The target is a WapI family immunity protein from Burkholderiales, or possibly one domain of it.

Target sequence: MTIGTSRVRLHSGLRFSDHDCFLEVDGSVEDDPSLQSCGDARLIVRIQSNGYSGQATAWVHGEDLLRFREELASLNASLRGKAGLSSMSPGVLAIEVLSVSSRGHVAVQGSIGGQLYGENAMFWHSVSFGFEFEQSQLEQATRASWLQGDAA

Starting binder sequence: DEELREEFLELMERVKGFVEELEEEGDPEGIRYMDRWLGVIQQLFERGRYETALDRLKNLYDFLFQELRRLRR

Co-folded model of the target and the binder:
Amino acid sequence: MTIGTSRVRLHSGLRFSDHDCFLEVDGSVEDDPSLQSCGDARLIVRIQSNGYSGQATAWVHGEDLLRFREELASLNASLRGKAGLSSMSPGVLAIEVLSVSSRGHVAVQGSIGGQLYGENAMFWHSVSFGFEFEQSQLEQATRASWLQGDAA
Amino acid sequence: DEELREEFLELMERVKGFVEELEEEGDPEGIRYMDRWLGVIQQLFERGRYETALDRLKNLYDFLFQELRRLRR
Repeated sequence: MTIGTSRVRLHSGLRFSDHDCFLEVDGSVEDDPSLQSCGDARLIVRIQSNGYSGQATAWVHGEDLLRFREELASLNASLRGKAGLSSMSPGVLAIEVLSVSSRGHVAVQGSIGGQLYGENAMFWHSVSFGFEFEQSQLEQATRASWLQGDAA
Repeated sequence: DEELREEFLELMERVKGFVEELEEEGDPEGIRYMDRWLGVIQQLFERGRYETALDRLKNLYDFLFQELRRLRR
């Protein structure tokens, strides 16, 4: 959907997939430079892995986004190392993209989670995920708009 | 907007309660980190960004709940 009549801009997200497994992350970056939150992002994460699926929303700090961007670019260039991103609130989102062999194989793994508040009790829910994917997907992932820091 | 503001204020009262509990537990690192979060959230609220402010406040509420459980083990 084009939102040209709205102040919110939606950009292509990060996606990794292999067969029926996938991770999708869309984001919206706070771009008002007068706000202390400038650079922080709200991420919408969807996963499907090995018969498990889930969706979560998470906030990440701007400095963590920048580090993840740099780490992911380095992984894309060298096919070595790892790139990690964790949410402000522990357990809601953790993503790690990493090399899993000396031959350029890569994978993504992590978890999403959230709290459900009932009338008489509170429940923590979480889903772990992980799968290898074709390394050619790294280039496109580095171009996700919320990673590039171009929020406007 | 009036509904979002009312929801924010109610949740903020609950968050303030967790802050007092953290102070009683003597976790200065958690208190200092949380004060910065509250500053960000308050600024959003003061600027009329009610949906964003509330969403960030819910995120802080979840963090504080987990932190208190960790400290009380």

Every structure and every shift in binding described here is computed rather than measured.

Step 1 makes R49V and R56L in the starting binder, which serves as the template until a variant improves on it. The predicted outcome is a large loss of binding. Loop residue R49 forms a salt bridge with target E30, while R56, on helix 3, pairs with target D40 and lies against target W59 and M88. Neither replacement carries a charge, and the variant has no reliable placement on the target. The template stays.

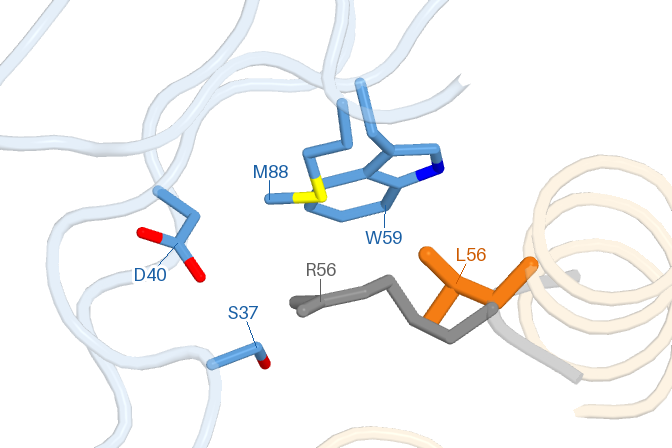
R56L near target S37, D40, W59 and M88, with the old side chain gray, the new one orange and target residues blue. The close-ups each come from a single predicted structure, whose polar contacts are dashed; some don't hold up in repeat predictions, and the text doesn't count them.

Under R56Y and D62L, step 2, predicted affinity goes down. The tyrosine keeps the packing on target W59 and M88 and adds S37, but offers D40 only a hydrogen bond in place of a salt bridge. On the same helix, L62 trades the aspartate's hydrogen bond to target Y117 for contact with Q115 and W124. Either could be responsible, and neither is kept.

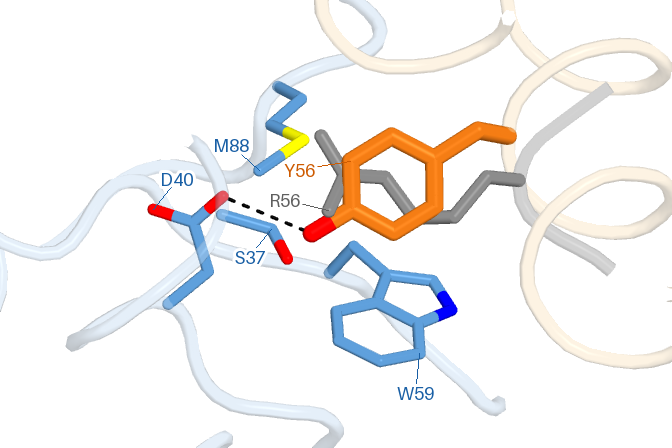
R56Y with target S37, D40, W59 and M88.

Y33W and R56Y, applied in step 3, yield a looser binder in the prediction. On helix 2, W33 rests against target H61 without the tyrosine's hydrogen bond, and Y56 again bonds to target D40. Both R56Y variants fall behind, suggesting that an aromatic ring cannot replace the charge. The template is unchanged.

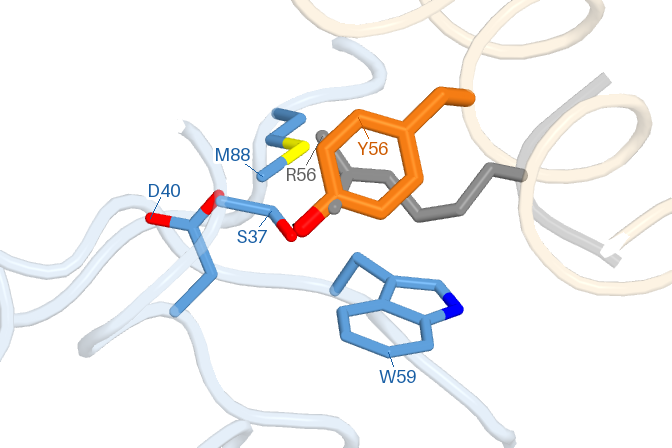
R56Y beside target S37, D40, W59 and M88.

Assuming the binder acquires D55M and N59M in step 4, the complex is expected to be much less stable. D55, on helix 3, forms a salt bridge with target R42 and a hydrogen bond with target W59. Methionine supplies neither and merely lies against R42 and T57. Binder M59 touches target W59 as the asparagine does, so the lost polar contacts are the likelier cause. Both changes are dropped.

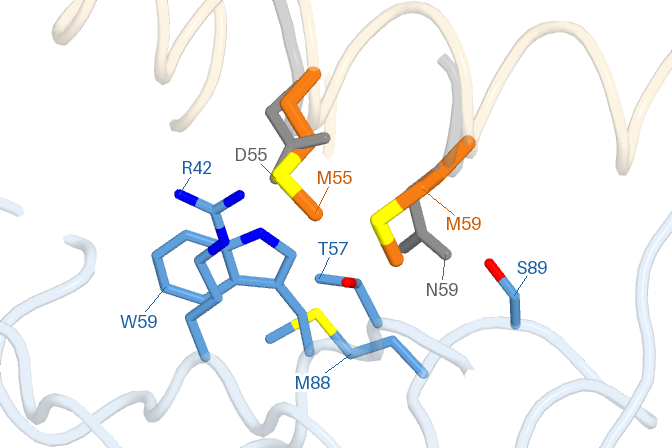
D55M and N59M with target R42, T57, W59, M88 and S89.

Step 5 tries V40L and R47S, which on this prediction would make binding far weaker. Both sit on helix 2 facing a target loop: V40 against Q36 and S37, and R47 against L35 with a hydrogen bond to S34. Leucine may crowd the loop, or serine may fall short of it, but no dependable complex emerges to show which. The template stands.

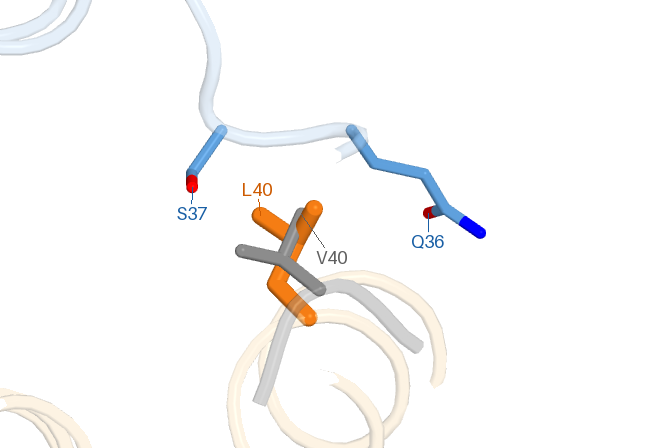
V40L next to target Q36 and S37.

Once it takes on D55M and F63Y in step 6, the binder is predicted to hold the target more loosely. Y63, on helix 3, sits against target P90 just as phenylalanine does. M55 touches target R42, T57 and W59, but again lacks the salt bridge and hydrogen bond, for which packing seems a poor substitute. Neither change is retained.

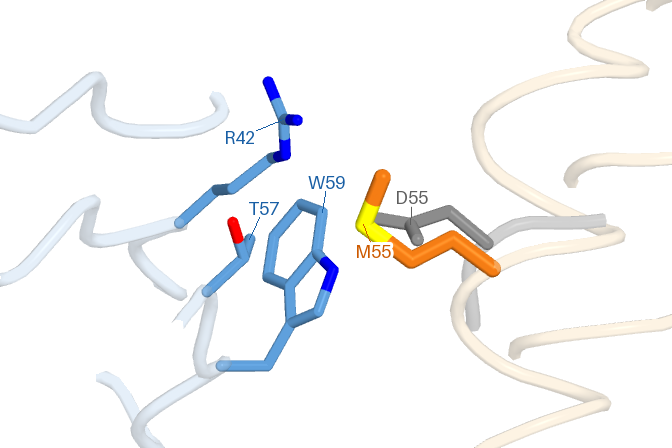
D55M with target R42, T57 and W59.

The predicted outcome of Y61R and F65T, step 7, is a gain in binding. Both lie on helix 3, where Y61 leans on target Y117 and F65 on target M122. The new residues preserve those contacts and add hydrogen bonds, R61 to Y117 and T65 to Q115 and Y117. Binder R69 also bonds to target Q115. Polar groups plausibly suit these polar strand residues, though the credit cannot be divided. This variant becomes the template.

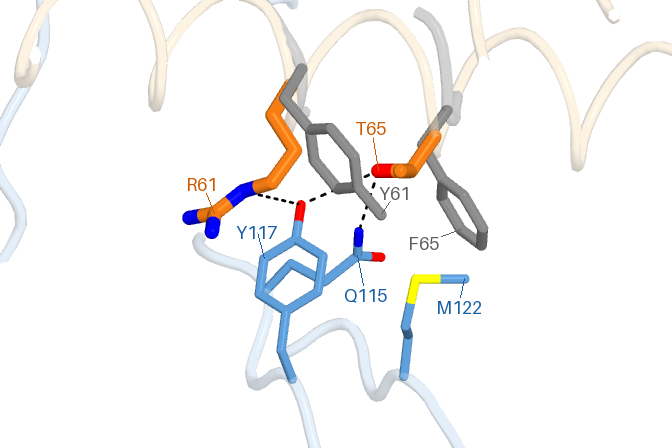
F65T and Y61R with target Q115, Y117 and M122.

Under Q43K and D55N, step 8, computed affinity goes down sharply. Q43, on helix 2, hydrogen bonds to the target backbone at S34 and Q36, and lysine lacks its amide. Asparagine keeps the shape of D55 but loses the charge that attracts target R42. With no convincing docked structure, the causes stay uncertain, and the pair is discarded.

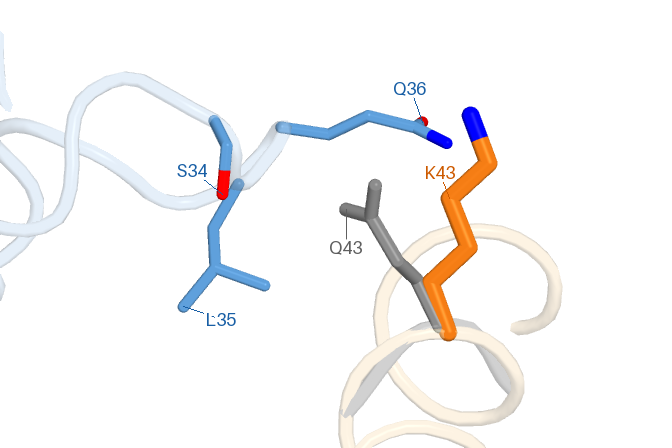
Q43K overlaid on the template's pose, with target S34, L35 and Q36.

V40Q and Q66W, applied in step 9, yield a binder predicted to be about equivalent to the template. Q40 keeps its contact with target Q36 and S37 and adds a hydrogen bond to the Q36 backbone. On helix 3, W66 still touches target W124, but swaps the glutamine's hydrogen bond to the P90 backbone for packing on that proline. The effects may cancel or both be small. The template stays.

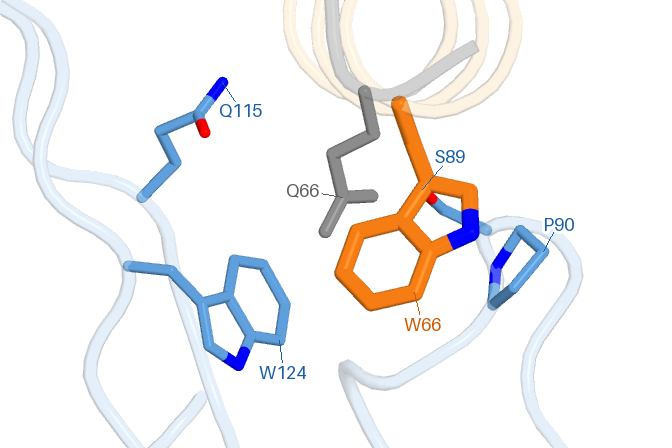
Q66W with target S89, P90, Q115 and W124.

Assuming the binder acquires R49F and Q66R in step 10, the modelled complex is far less stable. Phenylalanine cannot pair with target E30, whereas arginine at 66 could in principle still donate a hydrogen bond to the target's P90 backbone. As in step 1, a variant without R49 finds no trustworthy position. It is set aside.

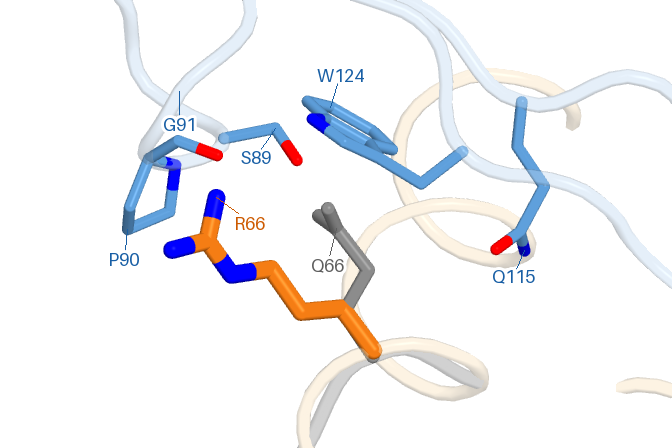
Q66R overlaid on the template's pose, with target S89, P90, G91, Q115 and W124.

Step 11 introduces R56M and N59L, which on this prediction would make binding weaker. Both new side chains touch target W59, but M56 loses the arginine's salt bridge to D40 and its contact with M88. Binder R69 also lets go of target Q115. A long, flexible side chain without the charge appears insufficient at 56, and the template is kept.

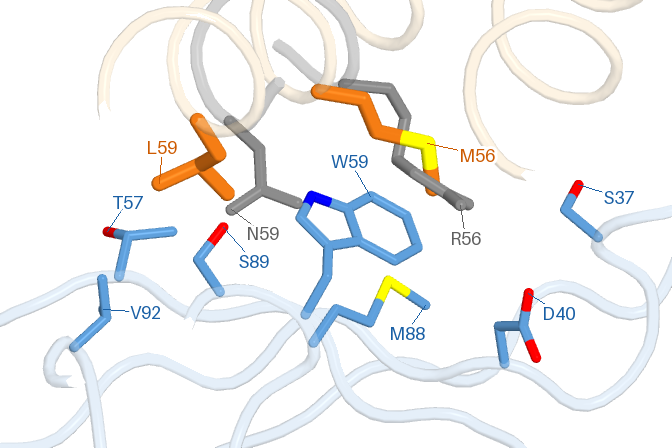
R56M and N59L with target S37, D40, T57, W59, M88, S89 and V92.

With D55K and R69S in place for step 12, the binder is expected to bind much more loosely. Lysine puts a positive charge opposite target R42, probably turning attraction into repulsion. Serine at 69, on helix 3, is likely too short to bond with target Q115. The variant cannot be placed with any certainty and goes no further.

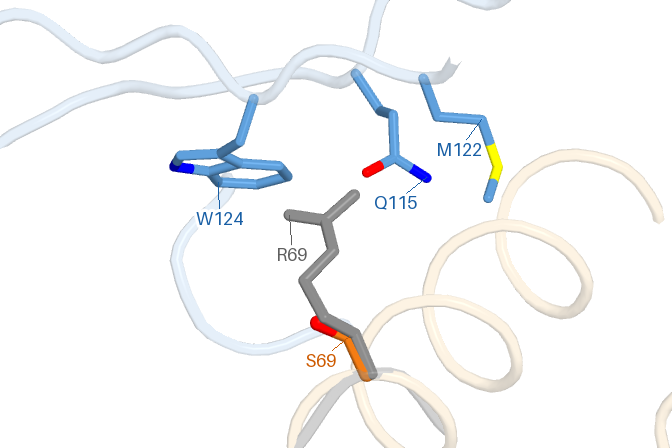
R69S overlaid on the template's pose, with target Q115, M122 and W124.

The computed outcome of G26A and D62I, step 13, is a gain in binding. Position 26, in a binder loop, has no lasting target contact either way. I62 gives up the aspartate's hydrogen bond to target Y117 and nestles against S89, V92, Q115 and W124, a partly hydrophobic patch that plausibly prefers isoleucine. Binder N59 leaves target W59 and gains a backbone hydrogen bond to S89, while T65 loses its hold on target Y117 and M122.

D62I is the likelier contributor, though it is not tested alone. Leucine reaches part of this patch in step 2, where R56Y may mask any benefit. Both changes enter the template.

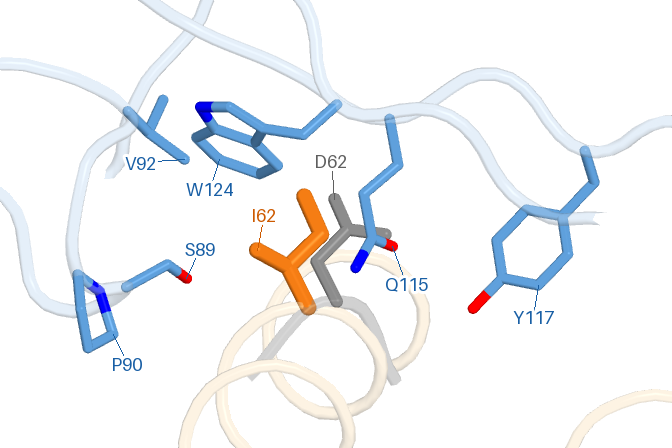
D62I with target S89, P90, V92, Q115, Y117 and W124.

Under Q43D and T65D, step 14, predicted affinity goes down. The shorter D43 keeps the hydrogen bond to the target's Q36 backbone but loses S34 and L35. D65 bonds to target Y117 instead of Q115 and touches M122, while binder I62 slips off Q115 and W124. Extra contacts from binder R47 to target S34 and binder N59 to target W59 apparently do not compensate. The template stands.

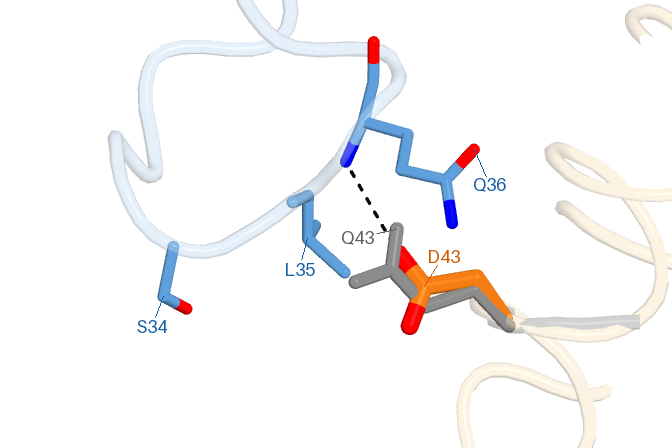
Q43D with target S34, L35 and Q36.

R49Y and D55N, applied in step 15, yield a far looser binder in the prediction. Together they remove the salt bridges to target E30 and R42, and no credible complex results. Both replacements can form hydrogen bonds, which suggests that polarity without charge is not enough at one or both sites. Neither is kept.

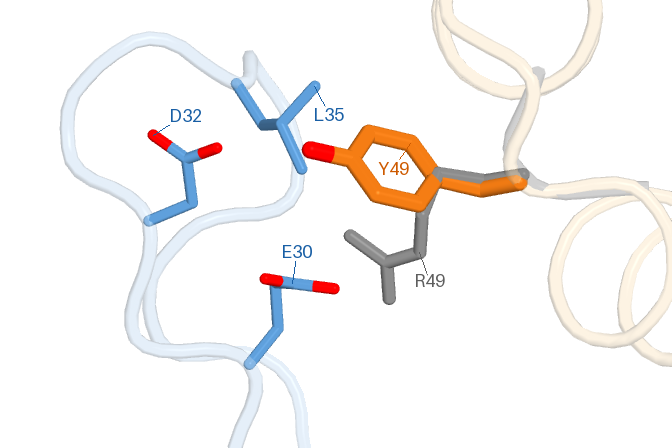
R49Y overlaid on the template's pose, with target E30, D32 and L35.

Assuming the binder acquires R47I and F63L in step 16, the complex is predicted to be less stable. I47 still meets target L35 but cannot hydrogen bond to S34. L63 still meets target P90, though without the aromatic face that often suits proline. Either loss might outweigh the hydrogen bond that binder Q66 regains with the target's P90 backbone. The template stays.

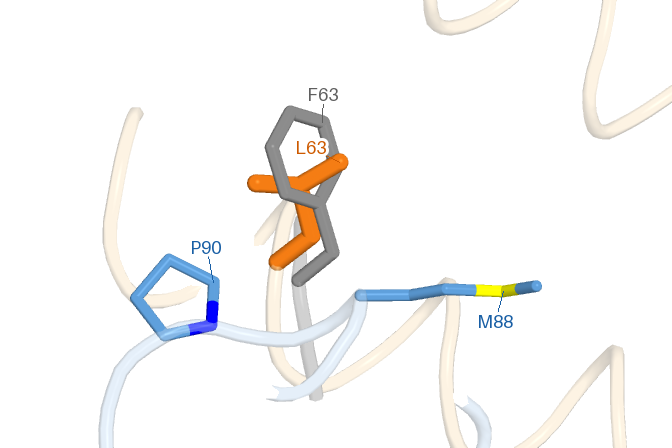
F63L with target M88 and P90.

Step 17 makes G39A and Q66R, which on this prediction would leave binding essentially no different. On helix 2, alanine only grazes target Q36, as glycine does. R66 keeps the contact with target W124 and bonds to the P90 backbone. Binder I62 loses target Q115 and W124, while binder N59 and T65 regain target W59 and M122, respectively. The tolerance of Q66R here points to R49F as the trouble in step 10, although the template differs. The pair is not adopted.

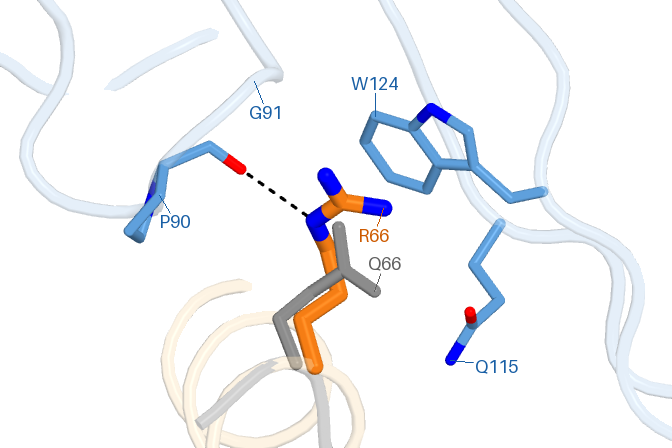
Q66R with target P90, G91, Q115 and W124.

The best design is the step 13 template, carrying G26A, Y61R, D62I and F65T. It is predicted to bind far better than the starting binder, with a confidently modelled interface.

Final binder sequence: DEELREEFLELMERVKGFVEELEEEADPEGIRYMDRWLGVIQQLFERGRYETALDRLKNLRIFLTQELRRLRR

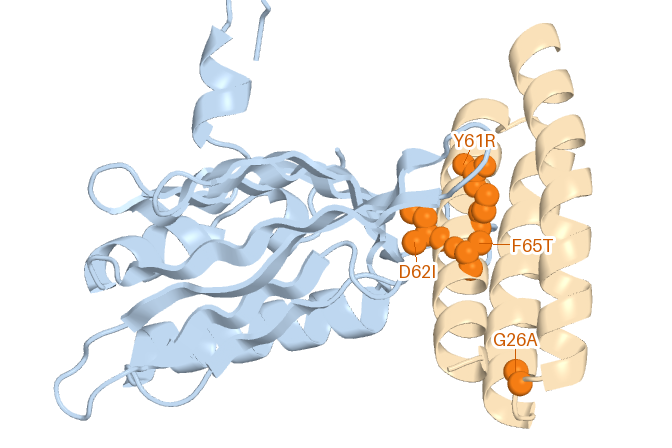
The final complex, with the target pale blue, the binder pale orange and the side chains that differ from the start as orange spheres.

For this target, the predictions favor matched charges: binder R49 against target E30, D55 against R42, and R56 against D40, with target W59 held by binder T52, D55 and R56. Every variant replacing one of these charged residues fares worse, although each carries a second change. Along the target's S34 to S37 loop, they favor the long hydrogen-bonding side chains of binder Q43 and R47. Binder Y33, W37 and F63 supply aromatic contacts to target H61, M88 and P90, respectively, though W37 is never varied.

The predicted gains center on helix 3: a branched hydrophobic residue at binder position 62 facing target V92 and W124, flanked by polar R61 and T65 facing target Y117 and Q115. Binder positions 39 and 66 look tolerant, as does 40 for glutamine. The predictions argue against neutralizing or reversing the paired charges, shortening the side chains at 43 and 47, or trading a salt bridge for extra packing.